Editing a nanobody against a DUF1844 domain-containing protein

The starting design is a 126-residue nanobody (VHH) with no reliably predicted position on its target, a DUF1844 domain-containing protein from an Acidobacteriota bacterium. All structures and effects reported here are computed rather than measured.

The target sequence, possibly one domain of the protein, is: MSHPTWHELYNAALIEFDLAKLPERVEATCQAIHQHRVQKGHTLSAEERKELDDALRVLFTLMQRAA

The starting nanobody is: QVQLQESGGGLVQAGGSLTLSCAVSGLTSSIYAVGWFRQAPGKEREFVAAIIWSVDYPYYTDSVKGRFTISRDNAKNTVFLQMNSLKPEDTAVYYCAAFLRGGGPNPERRRDYDYWGQGTQVTVSS

Predicted starting complex, target first:
Amino acid sequence: MSHPTWHELYNAALIEFDLAKLPERVEATCQAIHQHRVQKGHTLSAEERKELDDALRVLFTLMQRAA
Amino acid sequence: QVQLQESGGGLVQAGGSLTLSCAVSGLTSSIYAVGWFRQAPGKEREFVAAIIWSVDYPYYTDSVKGRFTISRDNAKNTVFLQMNSLKPEDTAVYYCAAFLRGGGPNPERRRDYDYWGQGTQVTVSS
Repeated sequence: MSHPTWHELYNAALIEFDLAKLPERVEATCQAIHQHRVQKGHTLSAEERKELDDALRVLFTLMQRAA
Repeated sequence: QVQLQESGGGLVQAGGSLTLSCAVSGLTSSIYAVGWFRQAPGKEREFVAAIIWSVDYPYYTDSVKGRFTISRDNAKNTVFLQMNSLKPEDTAVYYCAAFLRGGGPNPERRRDYDYWGQGTQVTVSS
């Protein structure tokens, strides 16, 4: 079974024009980011951790502006 | 497919202010981020600031936080870099660049930018 990566989900959320779908896309991306952190555990580099944190901040801003 | 043209550079006294503009045209729906980079003589081109296109979310390098503001016009085809409290160390050629969709979320890496303007000189005198 193939699942979209957190990065693919992130990009999809940023181009979602249907505001009714946006919360679902943002939540799916947040869940994928969480699962990525769990799967990688201590092997996440500092750079990767910053990238995931930055992605969450952008998604939070996106949800605030859409509200 | 994306064109970028900088303007607004010049000579300014330390402590002064300057606004750079970047006119963005072409296939702008493909843009993830627009960024500003600068290159001082004898140094490598370094990240200054970027804006995430779809949400107007800003990023800044540490040395410019609190002094520089990146923004976008209401028509969303011009990106501005407002530079306040300028220092001689800010002297450089400033380049506007576009990072296309499908890349990573981090807009700070020079190598991820596909389209570049020609640059505009900023000179800060003491």

Numbering is sequential along each chain, not by an antibody scheme. Every edit is to the nanobody, and each variant is built on and compared with the running best.

1. S54R, in CDR2, is expected to enhance affinity. The serine design has no defined placement, whereas the arginine hydrogen-bonds to the backbone of target L14 and E16 and packs against target L14, F17 and L62. Its long stem and hydrogen-bond-donating tip appear to suit a site where hydrophobic side chains adjoin accessible backbone. The edit is carried forward.

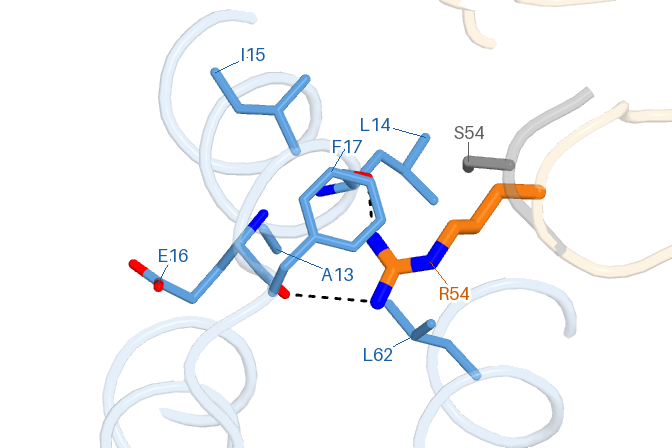
S54R beside target A13 to F17 and L62, with the old side chain gray, the new one orange and target residues blue. Here and below, any dashes link polar atoms that lie close in one sampled model; some don't hold up in repeat predictions, and the text doesn't count them.

2. With R101V, in CDR3, computed binding goes down. The arginine rests against target I15, but the valine only grazes target V58, and the nanobody sits differently. A short, branched side chain probably cannot reach the surface that helps hold the earlier orientation.

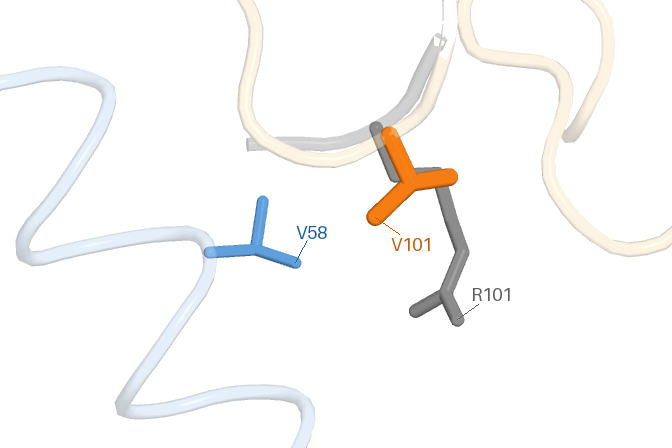
R101V near target V58, with the old binder superposed on the new pose.

3. Y32I+R54E+D56Y is expected to be a much weaker binder, and no dependable pose remains. Beforehand, Y32 in CDR1 hydrogen-bonds to target Y10 and packs on target Y10 and L14, R54 holds the target backbone, and D56 in CDR2 brushes target R65. Losing either hydrogen-bonding side chain could matter, but this variant cannot separate the effects.

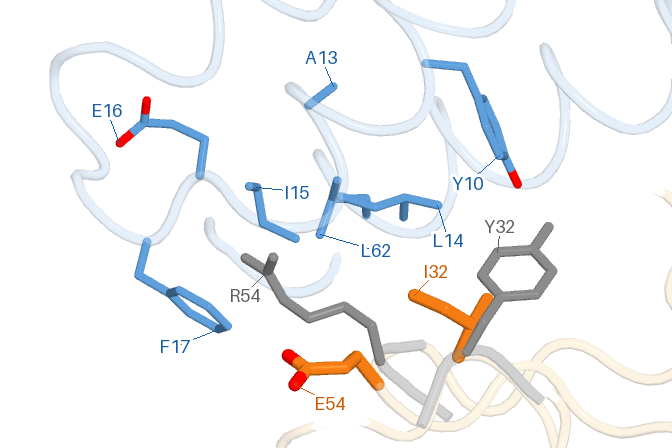
R54E and Y32I near target Y10, L14, E16 and F17, with the variant superposed on the earlier pose.

4. I52V, in CDR2, scores above the running best. The isoleucine packs on target V58, while the smaller valine just touches target L14. Nanobody R54 also gains a hydrogen bond to the backbone of target A13, so the trimmed side chain may let the loop settle more comfortably. V52 is retained.

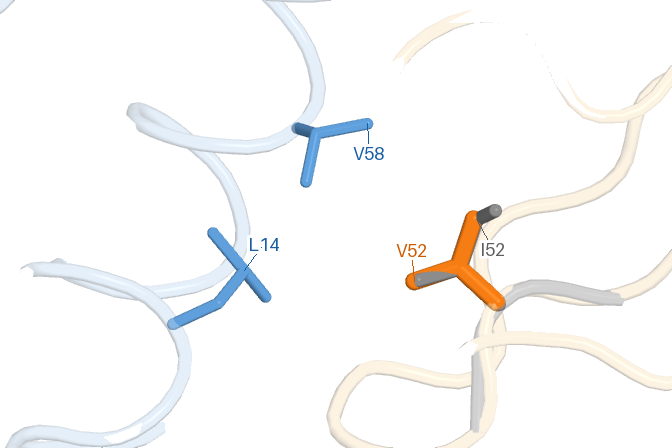
I52V with target L14 and V58.

5. V55T+G103R+G104L is expected to reduce affinity greatly. V55 in CDR2 had packed on target L62 and hydrogen-bonded through its backbone to target R65, while the CDR3 glycines lay lightly against target N11 (G103) and H7 and E51 (G104). The variant has no reliable placement. A polar group against leucine, or crowding of a flexible loop, could be responsible.

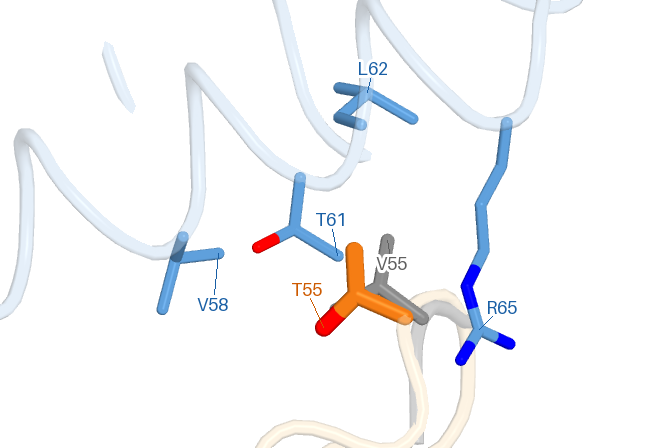
V55T near target V58, T61, L62 and R65, with the variant superposed on the earlier pose.

6. Computed binding falls steeply with Y32F+D56E+N106K, and the pose becomes uncertain. The edits remove the Y32 hydroxyl where that residue hydrogen-bonds to target Y10, lengthen the acid that now forms a salt bridge with target R65, and replace a CDR3 asparagine packed on target E51. The first two are chemically conservative, yet none of the three can be blamed individually.

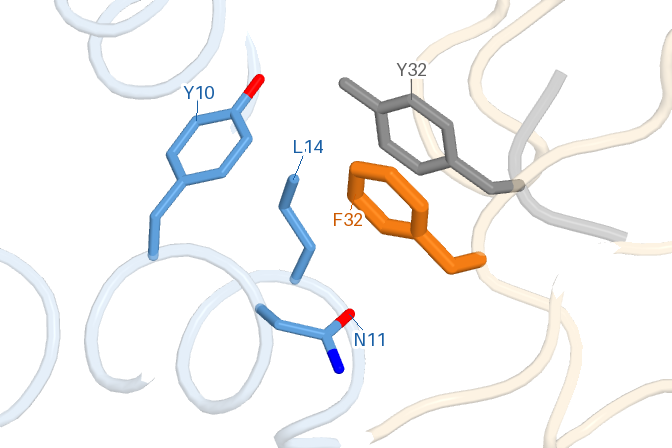
Y32F with target Y10, N11 and L14.

7. Y59S, in CDR2, is expected to be a weaker binder. The tyrosine lies against target D54, whereas serine makes no lasting contact. Nanobody R109 gains a salt bridge with target E51, but R54 loses its bond to target A13. The new ion pair seemingly does not make up for these losses.

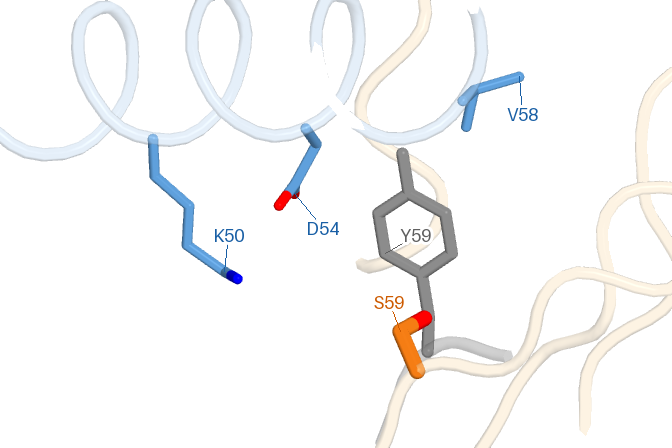
Y59S with target K50, D54 and V58.

8. N106Y scores far below the running best. The asparagine packs on target E51, and the tyrosine extends that contact to target K50, while nanobody R54 loses its bond to target A13. A large ring may sit poorly among these charged residues, though the contacts do not account for the size of the drop.

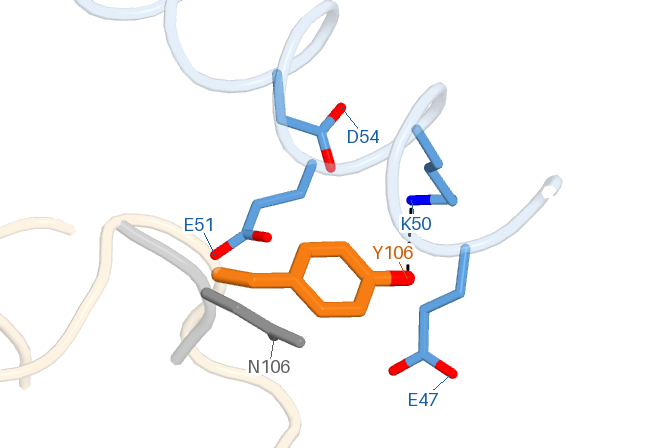
N106Y among target E47, K50, E51 and D54.

9. R109Q, in CDR3, is expected to reduce affinity. The arginine only skims target E51, and the glutamine has no persistent contact. Nanobody N106 also leaves target E51, and R54 loses its bond to target A13. Positive charge near this acidic residue may help position the loop even without close contact.

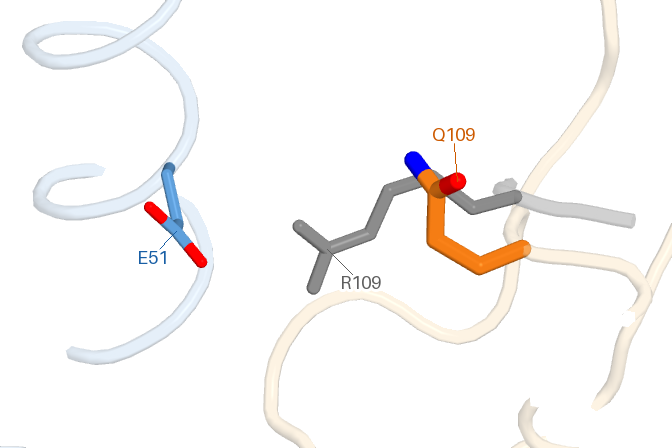
R109Q near target E51.

10. Computed binding goes down with Y59I. Isoleucine still packs on target D54, but nanobody D56 loses its salt bridge with target R65, P105 leaves target E51 and A55, and E108 approaches the like-charged target D54. Together with the serine result, this suggests that tyrosine's shape supports the wider interface in a way that simple contact does not.

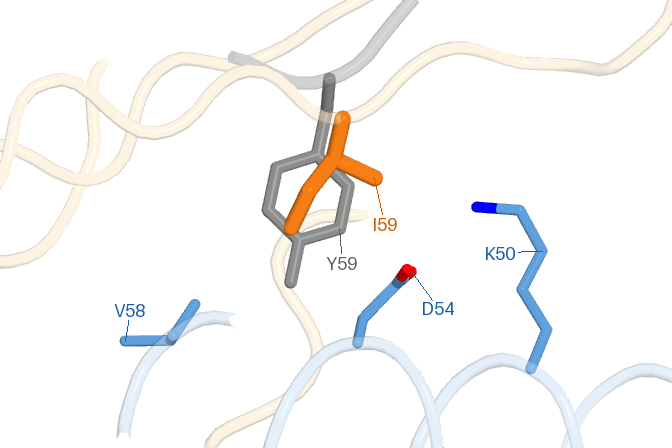
Y59I with target K50, D54 and V58.

11. R54E alone is expected to be a far weaker binder. The arginine's hydrogen bonds to the backbone of target A13, L14 and E16, and its packing on target L14, F17 and L62, give way to an unresolved pose. Glutamate cannot donate hydrogen bonds to backbone carbonyls and brings negative charge near target E16. This edit could by itself explain the drop in variant 3.

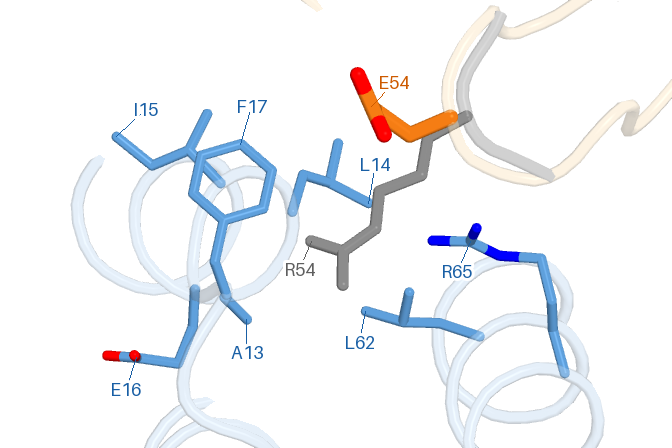
R54E with target A13 to F17, L62 and R65.

12. V55I+Y59R+R109K scores well below the running best and has no dependable placement. It enlarges the valine against target L62, replaces the tyrosine on target D54 and shortens the basic residue near target E51. Arginine beside an aspartate looks attractive on charge alone, but any benefit is hidden in this combination.

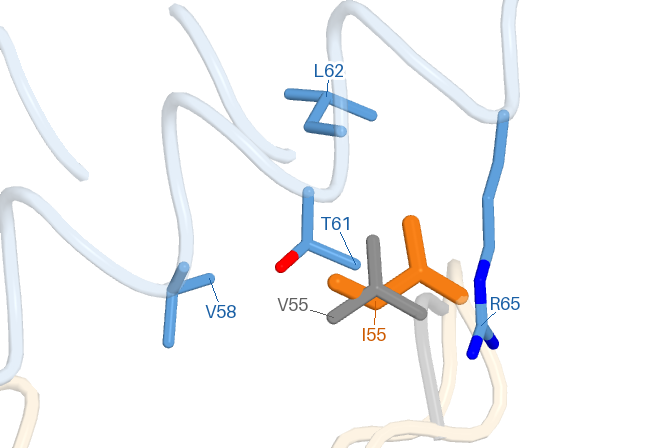
V55I with target V58, T61, L62 and R65.

13. R101Y is expected to enhance affinity greatly. Where arginine packs only on target I15, tyrosine covers target N11, L14 and I15. A broad ring probably fits this largely hydrophobic helix face better than either a flexible, charged chain or a small valine. The gain comes despite lost contacts between nanobody R54, P105 and N106 and target A13, A55 and E51, respectively. Y101 joins the running best.

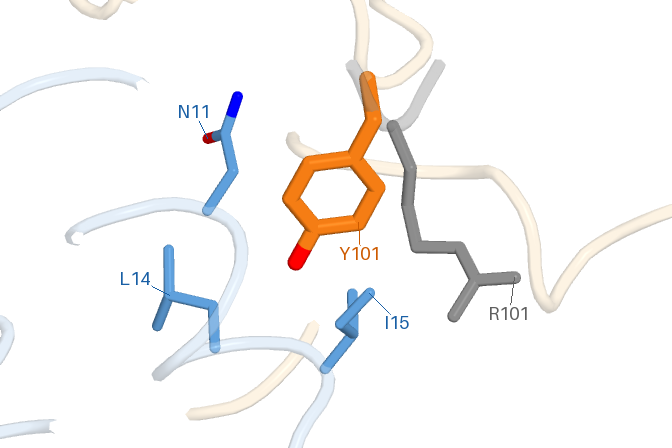
R101Y with target N11, L14 and I15.

14. With D56G, computed binding drops sharply. The salt bridge to target R65 is removed, and the nanobody no longer has a defined position. This single edit points to the aspartate as an anchor, although glycine may also loosen CDR2.

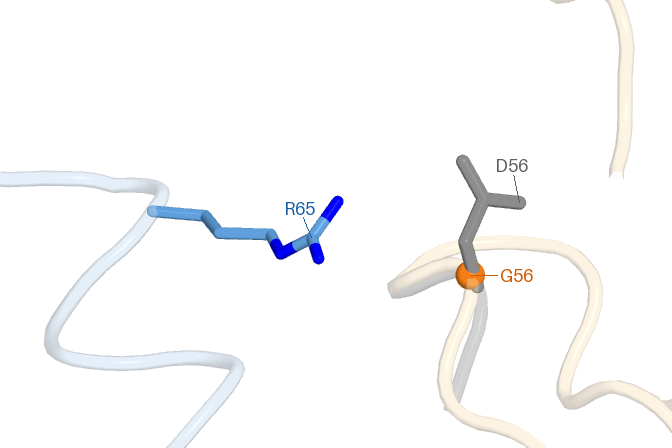
D56G near target R65, with the variant superposed on the earlier pose.

15. G104Y scores about level with the running best. Glycine only brushes target H7, whereas tyrosine packs on target W6, H7 and E51 and hydrogen-bonds to E51. New hydrogen bonds also link nanobody Y57, the G103 backbone and N106 to target D54, N11 and E51, respectively. However, nanobody Y101 loses its packing on target N11, and P105 on target E51. Gains and losses appear to cancel, and the edit is not kept.

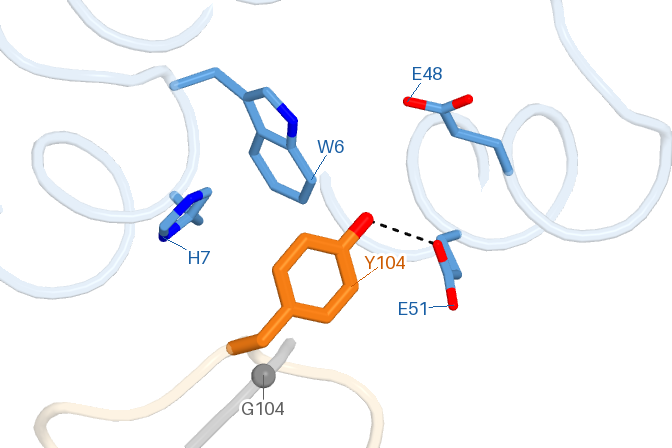
G104Y with target W6, H7, E48 and E51.

16. G104F is expected to reduce affinity. Phenylalanine covers the same target W6, H7 and E51, and the new hydrogen bonds from nanobody G103 and N106 recur, with N106 also packing on target E51. Nanobody P105 again leaves that glutamate. The ring has no hydroxyl to offer it, which may explain why this variant fares worse than tyrosine.

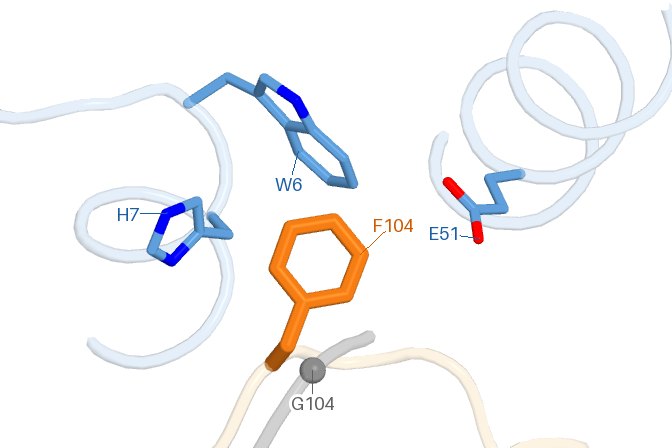
G104F with target W6, H7 and E51.

17. F99H+Y101F+G102S, all in CDR3, is expected to be a stronger binder. F101 keeps the packing on target N11, L14 and I15 and adds a backbone hydrogen bond to N11. Nanobody residue 99 makes no lasting contact before or after, and residue 102 gives up its light touch on target N11. Nanobody E108 moves near target D54, a potentially repulsive pairing. The loop may be better seated, but no edit can be credited alone, and all three are carried forward.

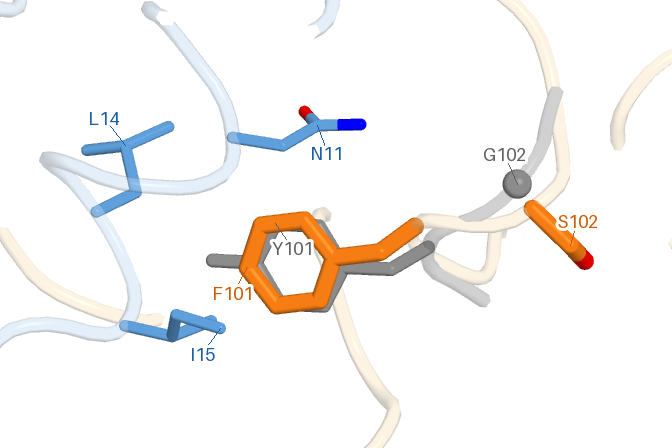
Y101F and G102S with target N11, L14 and I15.

18. V55F is expected to reduce affinity substantially. The valine packs on target T61 and L62, with its backbone hydrogen-bonded to target R65, and with phenylalanine no reliable pose is found. The ring is probably too large for this close approach to the helix.

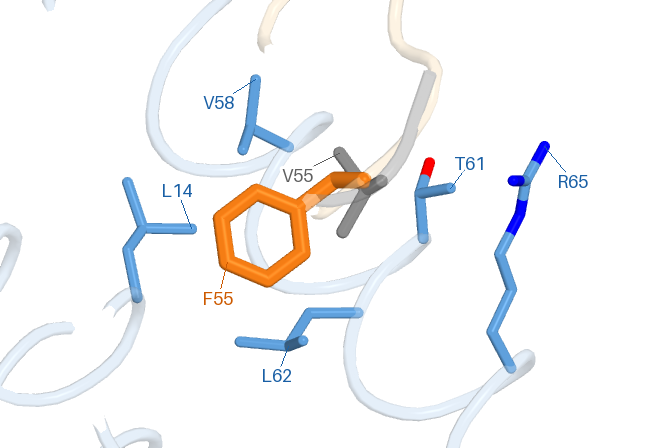
V55F near target L14, V58, T61, L62 and R65, with the variant superposed on the earlier pose.

19. R54G+D56G+E108R scores far below the running best and leaves the placement uncertain. It strips away the arginine bound to the backbone of target L14 and E16 and the aspartate paired with target R65. It also reverses the charge of E108, which forms a salt bridge with target K50 while lying near target D54. D56G was already damaging alone, so the effect of the charge reversal cannot be read.

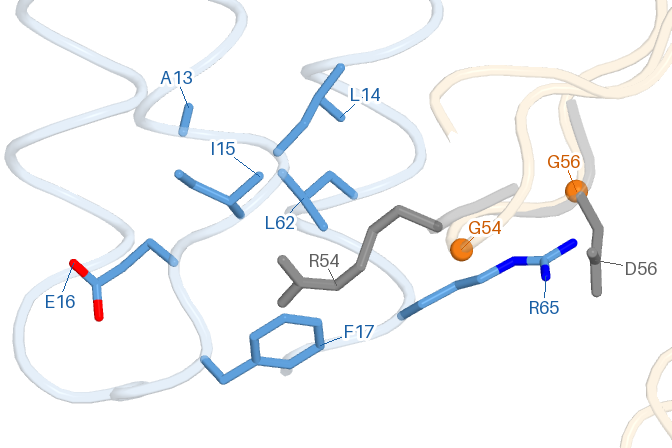
R54G and D56G near target L14, E16, F17, L62 and R65, with the variant superposed on the earlier pose.

The overall best is variant 17, which carries I52V+S54R+F99H+R101F+G102S. It has a confidently predicted interface and is expected to be a much stronger binder than the starting design.

Its sequence is: QVQLQESGGGLVQAGGSLTLSCAVSGLTSSIYAVGWFRQAPGKEREFVAAIVWRVDYPYYTDSVKGRFTISRDNAKNTVFLQMNSLKPEDTAVYYCAAHLFSGGPNPERRRDYDYWGQGTQVTVSS

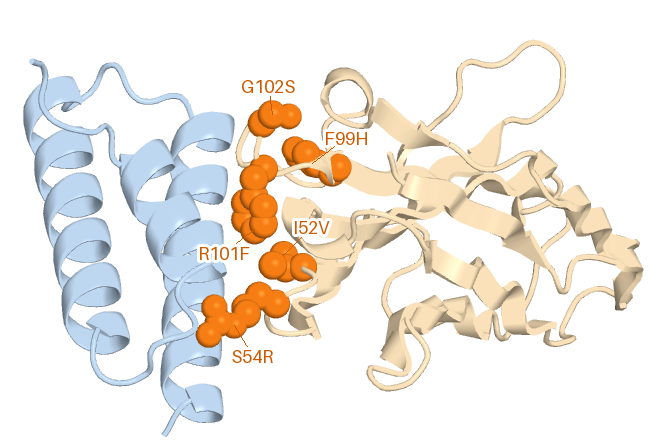
The final complex, with the target pale blue, the binder pale orange and side chains that differ from the start as orange spheres.

Against this target, the predictions favor a precisely fitted CDR2 and an aromatic contact from CDR3. In CDR2 they favor arginine at 54, reaching the backbone of target L14 and E16, and aspartate at 56, paired with target R65. Compact valines suit position 52, against target V58, and position 55, against target T61 and L62, while tyrosine is preferred at 59, on target D54. In CDR3 they favor an aromatic ring at 101, across target N11, L14 and I15. The modelled interface also includes nanobody Y32 on target Y10 and L14, Y57 on target R57 and V58, P105 on target W6, H7, Y10 and E51, and E108 paired with target K50, though none of these is tested alone.

The predictions disfavor an acid at nanobody position 54, loss of the acid at 56, valine at 101, glutamine in place of R109, and large rings at 55 or 106. Rings at 104 add contacts without improving computed binding, so extra contact is no sure gain on this surface.